# Shaping a nanobody against an AraC family regulator

The target is an AraC family transcriptional regulator from Lachnospiraceae, possibly just one domain of it: MNLDYLSHIFSTKTGASLSSYIMDERMAAAKRLLATTSFSPQQICDQIGIANVSYFYRQFKKSSGVTPQQYREKHFHG

The starting binder is a nanobody: QVQLQESGGGLVQAGGSLRLSCAASGTIAILHIDGWYRQAPGKEREFVATIIGGGGTIYADSVKGRFTISRDNAKNTVYLQMNSLKPEDTAVYYCAVLLLNVRRSSYWGQGTQVTVSS

Predicted structure:
Amino acid sequence: MNLDYLSHIFSTKTGASLSSYIMDERMAAAKRLLATTSFSPQQICDQIGIANVSYFYRQFKKSSGVTPQQYREKHFHG
Amino acid sequence: QVQLQESGGGLVQAGGSLRLSCAASGTIAILHIDGWYRQAPGKEREFVATIIGGGGTIYADSVKGRFTISRDNAKNTVYLQMNSLKPEDTAVYYCAVLLLNVRRSSYWGQGTQVTVSS
């Protein structure tokens, strides 16, 4: 499966970036993991496909307005 | 390790419909991209449709409006509903999965034949 090709047709069809769409899905998955598991940041990154934990923290704060730890403190139920 | 098995192919008259299924077994990452590709005799394999986590869909121009991709997450199965079939749709149809984990592993099925007679 060729991500470069899919990115091209996604952009043409939707007017949006495939990489941005996937990042949004990664952040949604991270929120679910923070709320339902005790996974470390490294474990979350492995599950959602982000290799760099510092980059994950930056993207998560950009997406949600809070750190992963702050998010878990408010939402953990599990 | 993911194994993919396509089913639902066959012979159909032009204007007819078929529904392809692709059942996945093994460990699936929580984020993944599912797709359908096809290869006619003497031609290169071509993209047909993709469904992305969250339900975003993309179609090749040649099938838009006629084909619909969907996914049943509980069954780990992706479908391709093919309506208004044309002889040009005759091909072996392959499903594919890309895992969006750190490893980015990619898997393919063995294919199912679709033949559309005029």

The site is mostly helical. It combines hydrophobic target residues such as Leu3, Leu6, Phe10, Tyr21 and Ile22 with charged Lys13, Glu25 and Arg26, plus the N-terminus and a loop around Gly49. The nanobody meets it with its three CDR loops and part of its framework.

Every structure and every effect on binding described here is computed by a prediction model, not measured. Each variant is built on and compared with the current lead, the best design so far. Swaps are always in the nanobody, which is numbered sequentially rather than by an antibody scheme.

## 1. What does Leu100Met do in CDR3?

The swap is predicted to be neutral. Leucine rests against the target's Ile22, and methionine keeps that contact while adding Leu3 and a backbone hydrogen bond to Gly49. The binder's Leu31, however, loses target residues Ala29 and Ile48, which may offset the gains. The starting design stays.

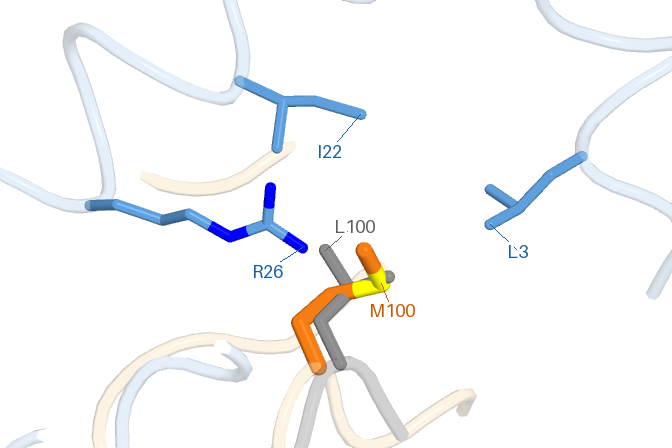
Leu100Met near target Leu3, Ile22 and Arg26, with the old side chain in gray, the new one in orange and the target's residues in blue. In every panel, a dashed line is a polar contact in that particular model; the text follows the consensus of the predictions, so the two can differ.

## 2. How does Leu98Ser fare in the same loop?

It is predicted to be deleterious, so Leu98 stays. Leucine lies against the target's Met1 and Leu3, whereas serine only grazes Met1. A small polar side chain probably leaves these greasy residues poorly covered, even though the binder's Tyr37 now reaches Met1.

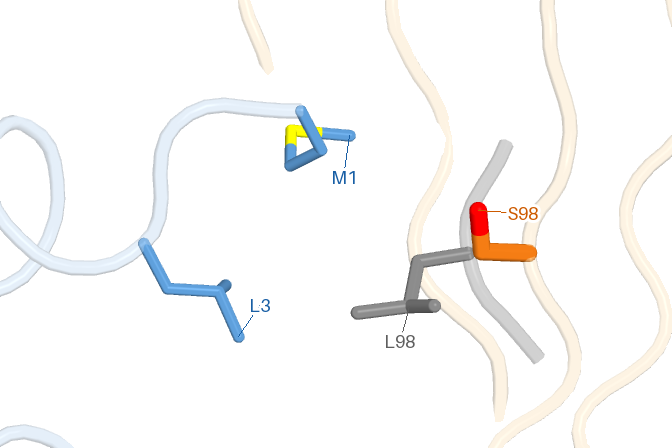
Leu98Ser beside target Met1 and Leu3.

## 3. What happens with Arg104Gln?

This CDR3 swap is predicted to be beneficial. Arginine places a positive charge near the target's Arg26, while uncharged glutamine settles against the target's Leu3. Relief of that repulsion is a likely reason for the gain, and the variant becomes the current lead.

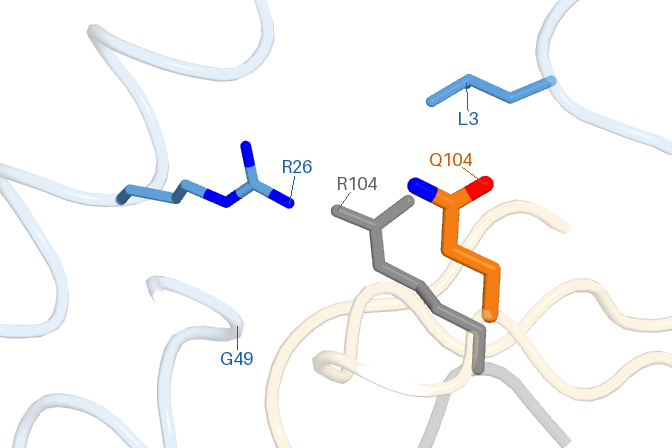
Arg104Gln with target Leu3, Arg26 and Gly49.

## 4. And Gln104Ile at the same position?

The predicted effect is deleterious, and Gln104 is kept. Although more hydrophobic, isoleucine hardly reaches the target's Leu3, and the binder's Leu98 loses the target's Met1. Isoleucine branches right next to the backbone, a shape that may sit awkwardly here.

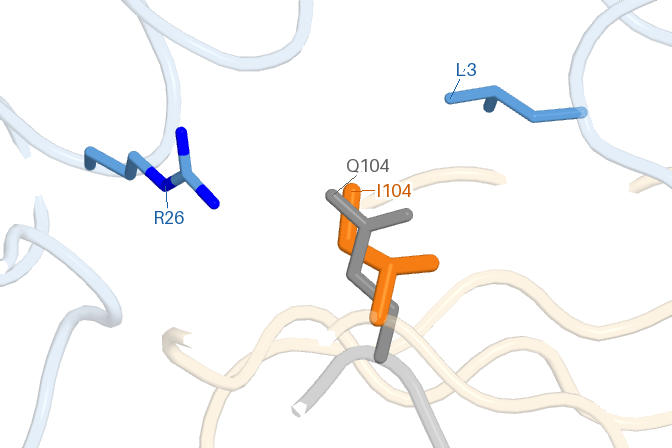
Gln104Ile near target Leu3 and Arg26.

## 5. What comes of Gly56Arg in CDR2?

Arginine is predicted to be beneficial. Glycine offers only a backbone hydrogen bond to the target's Tyr21, whereas arginine lies against Phe10, Thr14 and Tyr21. Its long side chain probably helps by covering surface that glycine cannot reach. The current lead now carries Gly56Arg/Arg104Gln.

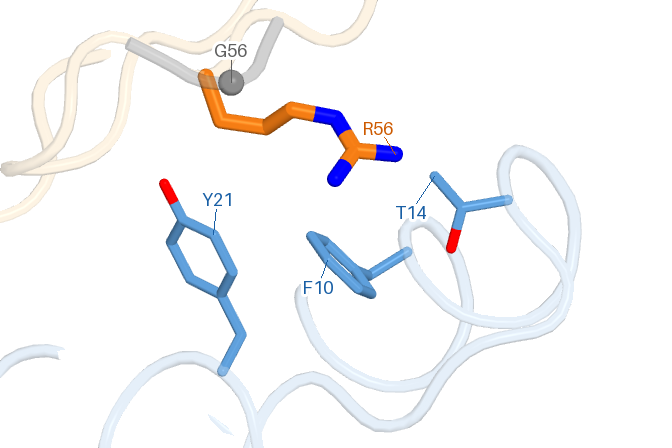
Gly56Arg among target Phe10, Thr14 and Tyr21.

## 6. How does Ile58Leu compare?

This CDR2 variant is predicted to be neutral and is set aside. Isoleucine touches the target's Phe10, Lys13 and Thr14. Leucine keeps only Phe10, but the backbone of the binder's Tyr59 gains a hydrogen bond to Lys13, perhaps evening out the trade.

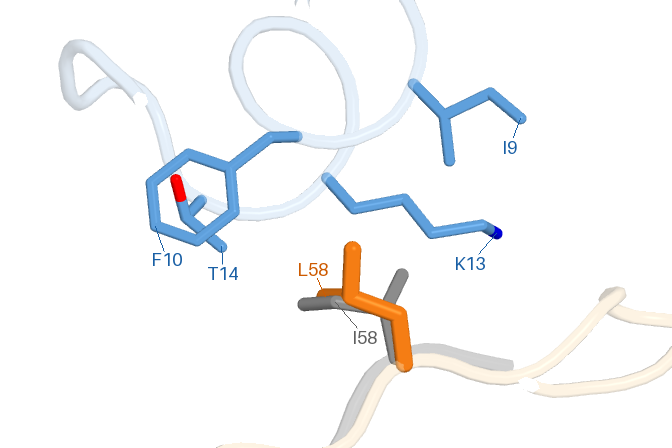
Ile58Leu beside target Ile9, Phe10, Lys13 and Thr14.

## 7. What does Val97Tyr/Gln104Trp do to CDR3?

Together the swaps are predicted to be strongly deleterious, and neither is kept. Val97 only brushes the target's Met1, and tyrosine finds no stable partner. Tryptophan retains glutamine's contact with target Leu3 and adds Ile22, but the binder's Tyr37, Arg56 and Leu98 all give up contact elsewhere. The added bulk may shift the nanobody, though the blame cannot be assigned to either swap alone.

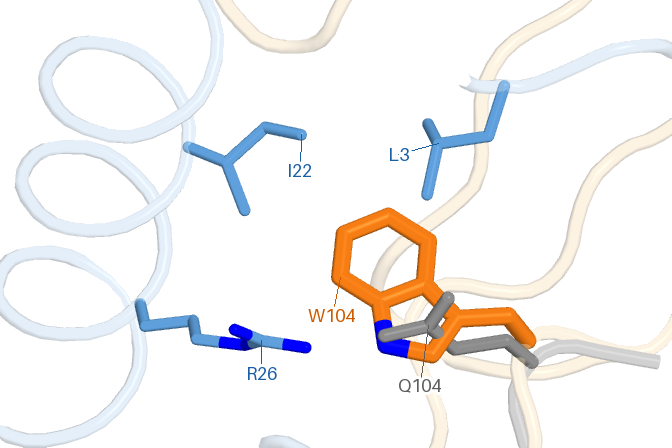
Gln104Trp with target Leu3, Ile22 and Arg26.

## 8. What about Leu31Gly/Gln104Ile?

This pair is predicted to be highly deleterious and is dropped. In CDR1, Leu31 nestles among the target's Glu25, Arg26, Ala29 and Ile48, while glycine barely reaches Glu25. Ile104 this time touches target Ile22 as well as Leu3. Stripping away the leucine plausibly costs a good deal, but Gln104Ile was already unfavorable in an earlier lead, so both may contribute.

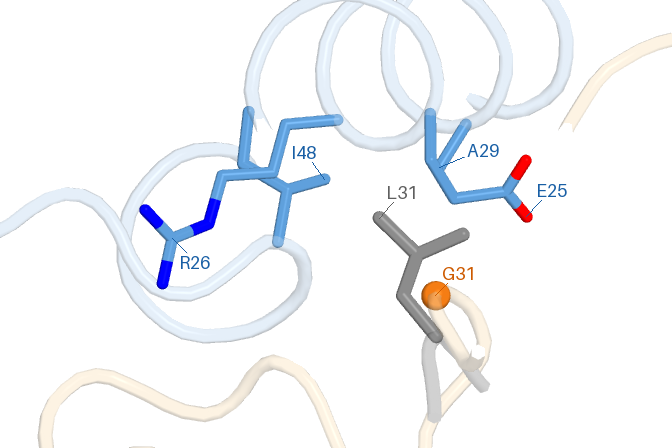
Leu31Gly among target Glu25, Arg26, Ala29 and Ile48.

## 9. Where does Gln104Leu land?

Leucine is predicted to be neutral, so glutamine stays. Both rest against the target's Leu3, although neighboring CDR3 contacts thin out with leucine. Position 104 apparently need not be polar, and the contrast with isoleucine suggests that the placement of the branch matters.

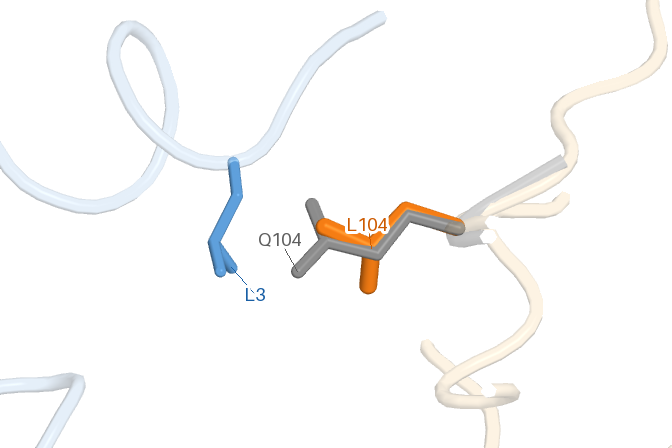
Gln104Leu next to target Leu3.

## 10. What is the effect of Ile33Asp in CDR1?

The swap is predicted to be severely deleterious and is discarded. Ile33 sits against the target's Leu6. With aspartate, the nanobody cannot be placed reliably, so there are no new contacts to interpret. One plausible cause is the cost of burying a negative charge against a hydrophobic surface.

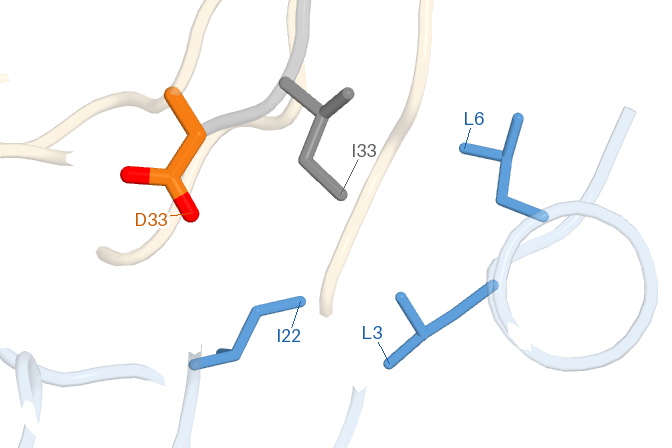
Ile33Asp with target Leu3, Leu6 and Ile22.

## 11. How does Ile33Met behave there?

Methionine, too, is predicted to be strongly deleterious. It gives up the target's Leu6 and only skims Leu3, while the binder's Tyr37, Ile58 and Leu98 lose contacts of their own. Hydrophobicity alone seems insufficient, and isoleucine's compact shape may matter. Ile33 remains.

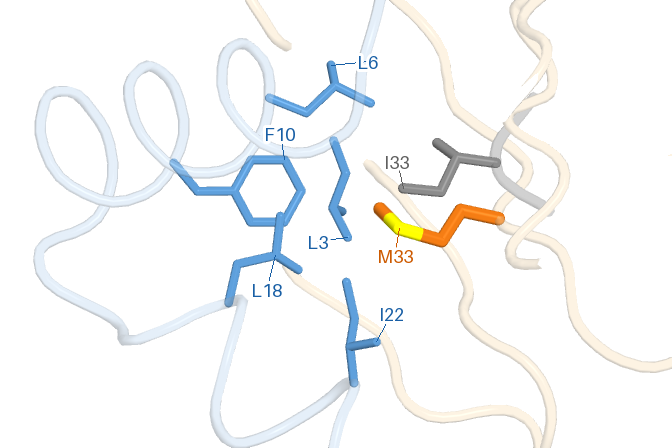
Ile33Met amid target Leu3, Leu6, Phe10, Leu18 and Ile22.

## 12. What follows from Arg56Tyr?

The exchange is predicted to be neutral, and Arg56 is retained. Tyrosine covers the same target residues as arginine: Phe10, Thr14 and Tyr21. Since an uncharged ring does about as well, the earlier gain over glycine probably reflects surface coverage more than positive charge.

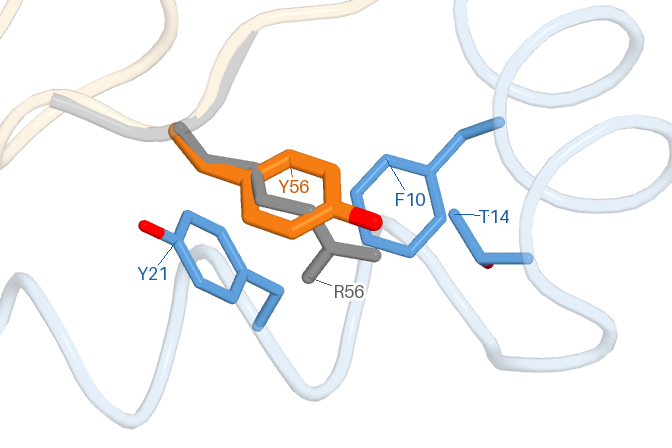
Arg56Tyr beside target Phe10, Thr14 and Tyr21.

## 13. How does Ile52Leu/Val102Ile turn out?

This variant is predicted to be neutral and is not adopted. In CDR2, Leu52 keeps the target's Phe10 and Tyr21 and adds Leu18. In CDR3, Ile102 keeps target Gly49 and Ala51 and adds Ile50. The binder's Arg56 meanwhile loses Phe10. Touching more residues does not by itself improve a prediction.

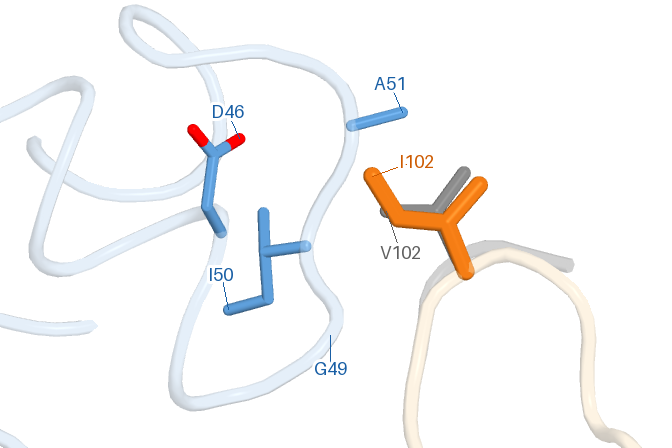
Val102Ile near target Asp46, Gly49, Ile50 and Ala51.

## 14. What does Gly54Phe do in CDR2?

Its predicted effect is neutral, leaving the current lead unchanged. Glycine scarcely meets the target's Tyr21 and Glu25. Phenylalanine lies along Glu25, Ala29 and Arg32, with a backbone hydrogen bond to Glu25. Losses elsewhere may cancel this, as the binder's Leu31 leaves target Ile48 and its Arg56 leaves target Phe10.

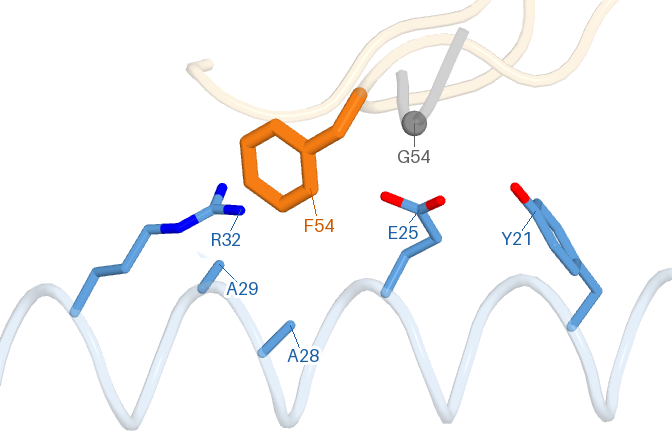
Gly54Phe with target Tyr21, Glu25, Ala28, Ala29 and Arg32.

## 15. What happens with Ile58Val?

Valine is predicted to be neutral, and Ile58 stays. The shorter side chain lets go of the target's Thr14 but holds Phe10 and Lys13. Isoleucine, leucine and valine all reach Phe10 and fare alike, suggesting that this is the position's main job.

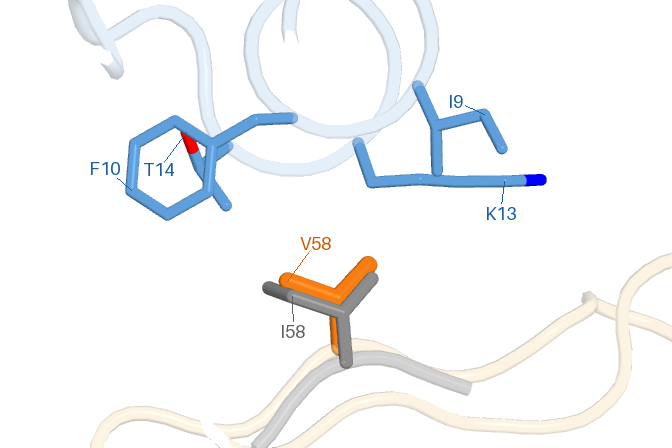
Ile58Val near target Ile9, Phe10, Lys13 and Thr14.

## 16. How does CDR1 respond to Leu31Tyr/Ile33Phe?

The combination is predicted to be severely deleterious and is rejected. In the current lead, Leu31 fits among target Glu25, Arg26, Ala29 and Ile48, and Ile33 meets target Leu6. With both rings present, no trustworthy arrangement of the complex emerges. Crowding is a reasonable guess, but this variant cannot separate the swaps.

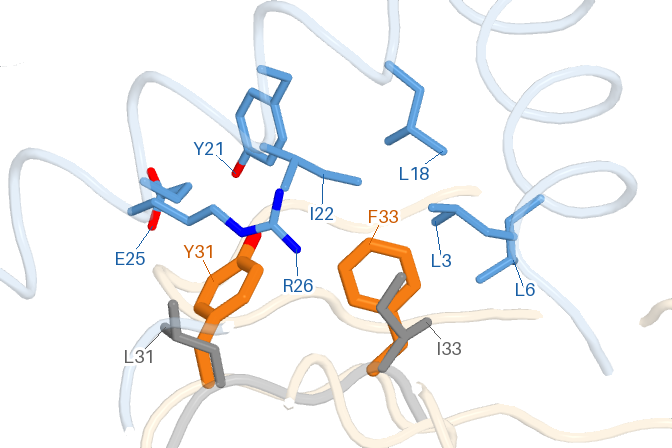
Leu31Tyr/Ile33Phe with target Leu3, Leu6, Leu18, Tyr21, Ile22, Glu25 and Arg26.

## 17. How does CDR2 respond to Ile52Leu/Gly54Phe?

The pair is predicted to be beneficial, and both swaps join the current lead. Leu52 keeps isoleucine's contacts with target Phe10 and Tyr21. Where glycine made only glancing contact, Phe54 lies along the target's Tyr21, Asp24, Glu25 and Ala28, and the binder's Gly53 gains a backbone hydrogen bond to Glu25. Arg56 again loses the target's Phe10.

Each swap appeared earlier in a neutral variant. The ring now occupies a different patch of the helix, so Leu52 may allow the loop to seat it more favorably.

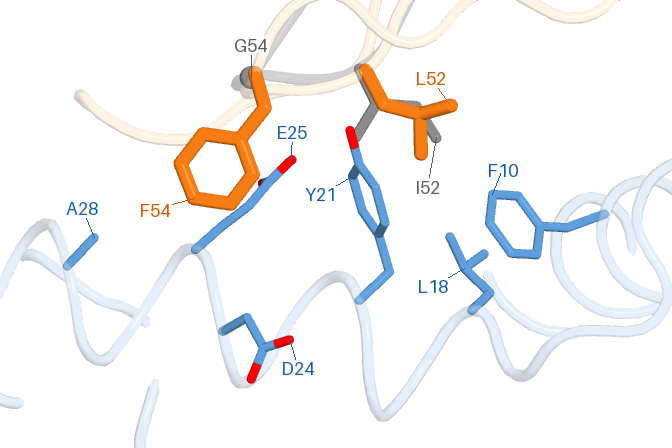
Ile52Leu/Gly54Phe with target Phe10, Leu18, Tyr21, Asp24, Glu25 and Ala28.

## 18. What does Ile33Phe do by itself?

It is predicted to be strongly deleterious, so Ile33 is kept. The ring reaches the target's Leu18 and Ile22 but abandons Leu6, and new backbone hydrogen bonds from the binder's Phe54 do not compensate. As with methionine, the result suggests that isoleucine's particular fit against Leu6 is hard to replace.

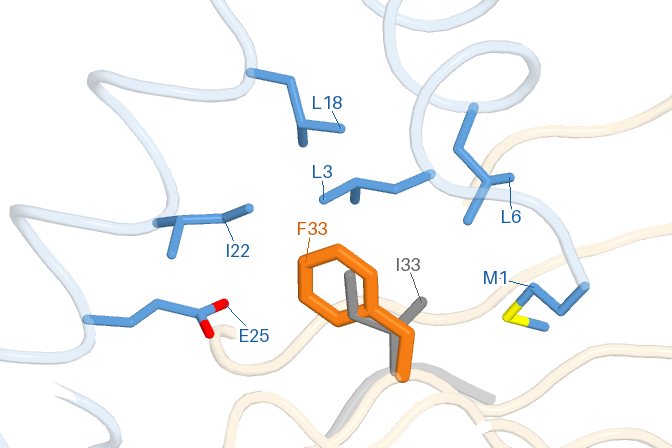
Ile33Phe amid target Met1, Leu3, Leu6, Leu18, Ile22 and Glu25.

## 19. What comes of Phe54Val?

Valine is predicted to be deleterious, and Phe54 stays. The ring spans target Tyr21, Asp24, Glu25 and Ala28, whereas valine makes no lasting contact. The hydrogen bond from the binder's Gly53 to Glu25 disappears too, and its Phe47 and Arg56 lose target Tyr5 and Thr14, respectively. Valine is probably too short to stand in for the ring.

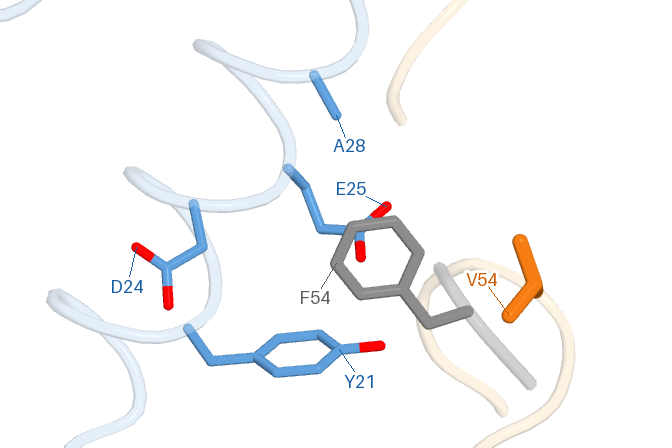
Phe54Val beside target Tyr21, Asp24, Glu25 and Ala28.

## The resulting design

The best design is variant 17, which carries Ile52Leu/Gly54Phe/Gly56Arg/Arg104Gln. Its interface is modelled with confidence, and the swaps together are predicted to be strongly beneficial relative to the start.

Its sequence is: QVQLQESGGGLVQAGGSLRLSCAASGTIAILHIDGWYRQAPGKEREFVATILGFGRTIYADSVKGRFTISRDNAKNTVYLQMNSLKPEDTAVYYCAVLLLNVRQSSYWGQGTQVTVSS

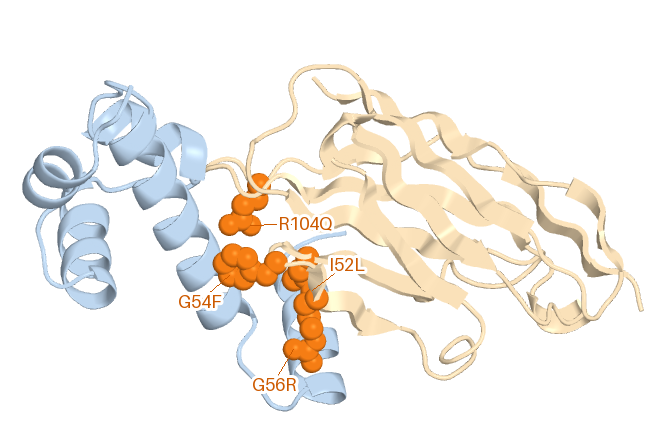
The whole final complex, with the target in pale blue, the binder in pale orange and the side chains that differ from the start as orange spheres.

## What this target wants from a binder

The predictions favor well-fitted aliphatic side chains over the target's hydrophobic N-terminal stretch, with Ile33 against Leu6 and Leu98 against Met1 and Leu3. Binder position 104 does best with uncharged glutamine or leucine. Leu31 also seems worth keeping against target Arg26, Ala29 and Ile48, though it is never changed alone.

In CDR2, they favor covering the target's Phe10 and the helix around Tyr21. That means a large side chain such as arginine or tyrosine at 56, isoleucine, leucine or valine at 58, and phenylalanine at 54 paired with leucine at 52. The framework adds modelled contacts that no swap tests, including Tyr37 and Phe47 on target Tyr5 and a salt bridge from Asp61 to target Lys13.

The predictions disfavor a positive charge near the target's Arg26, isoleucine at 104, serine at 98 and valine in place of Phe54. Above all, they disfavor replacing Ile33, where charged, flexible and aromatic substitutes each carry a large predicted cost.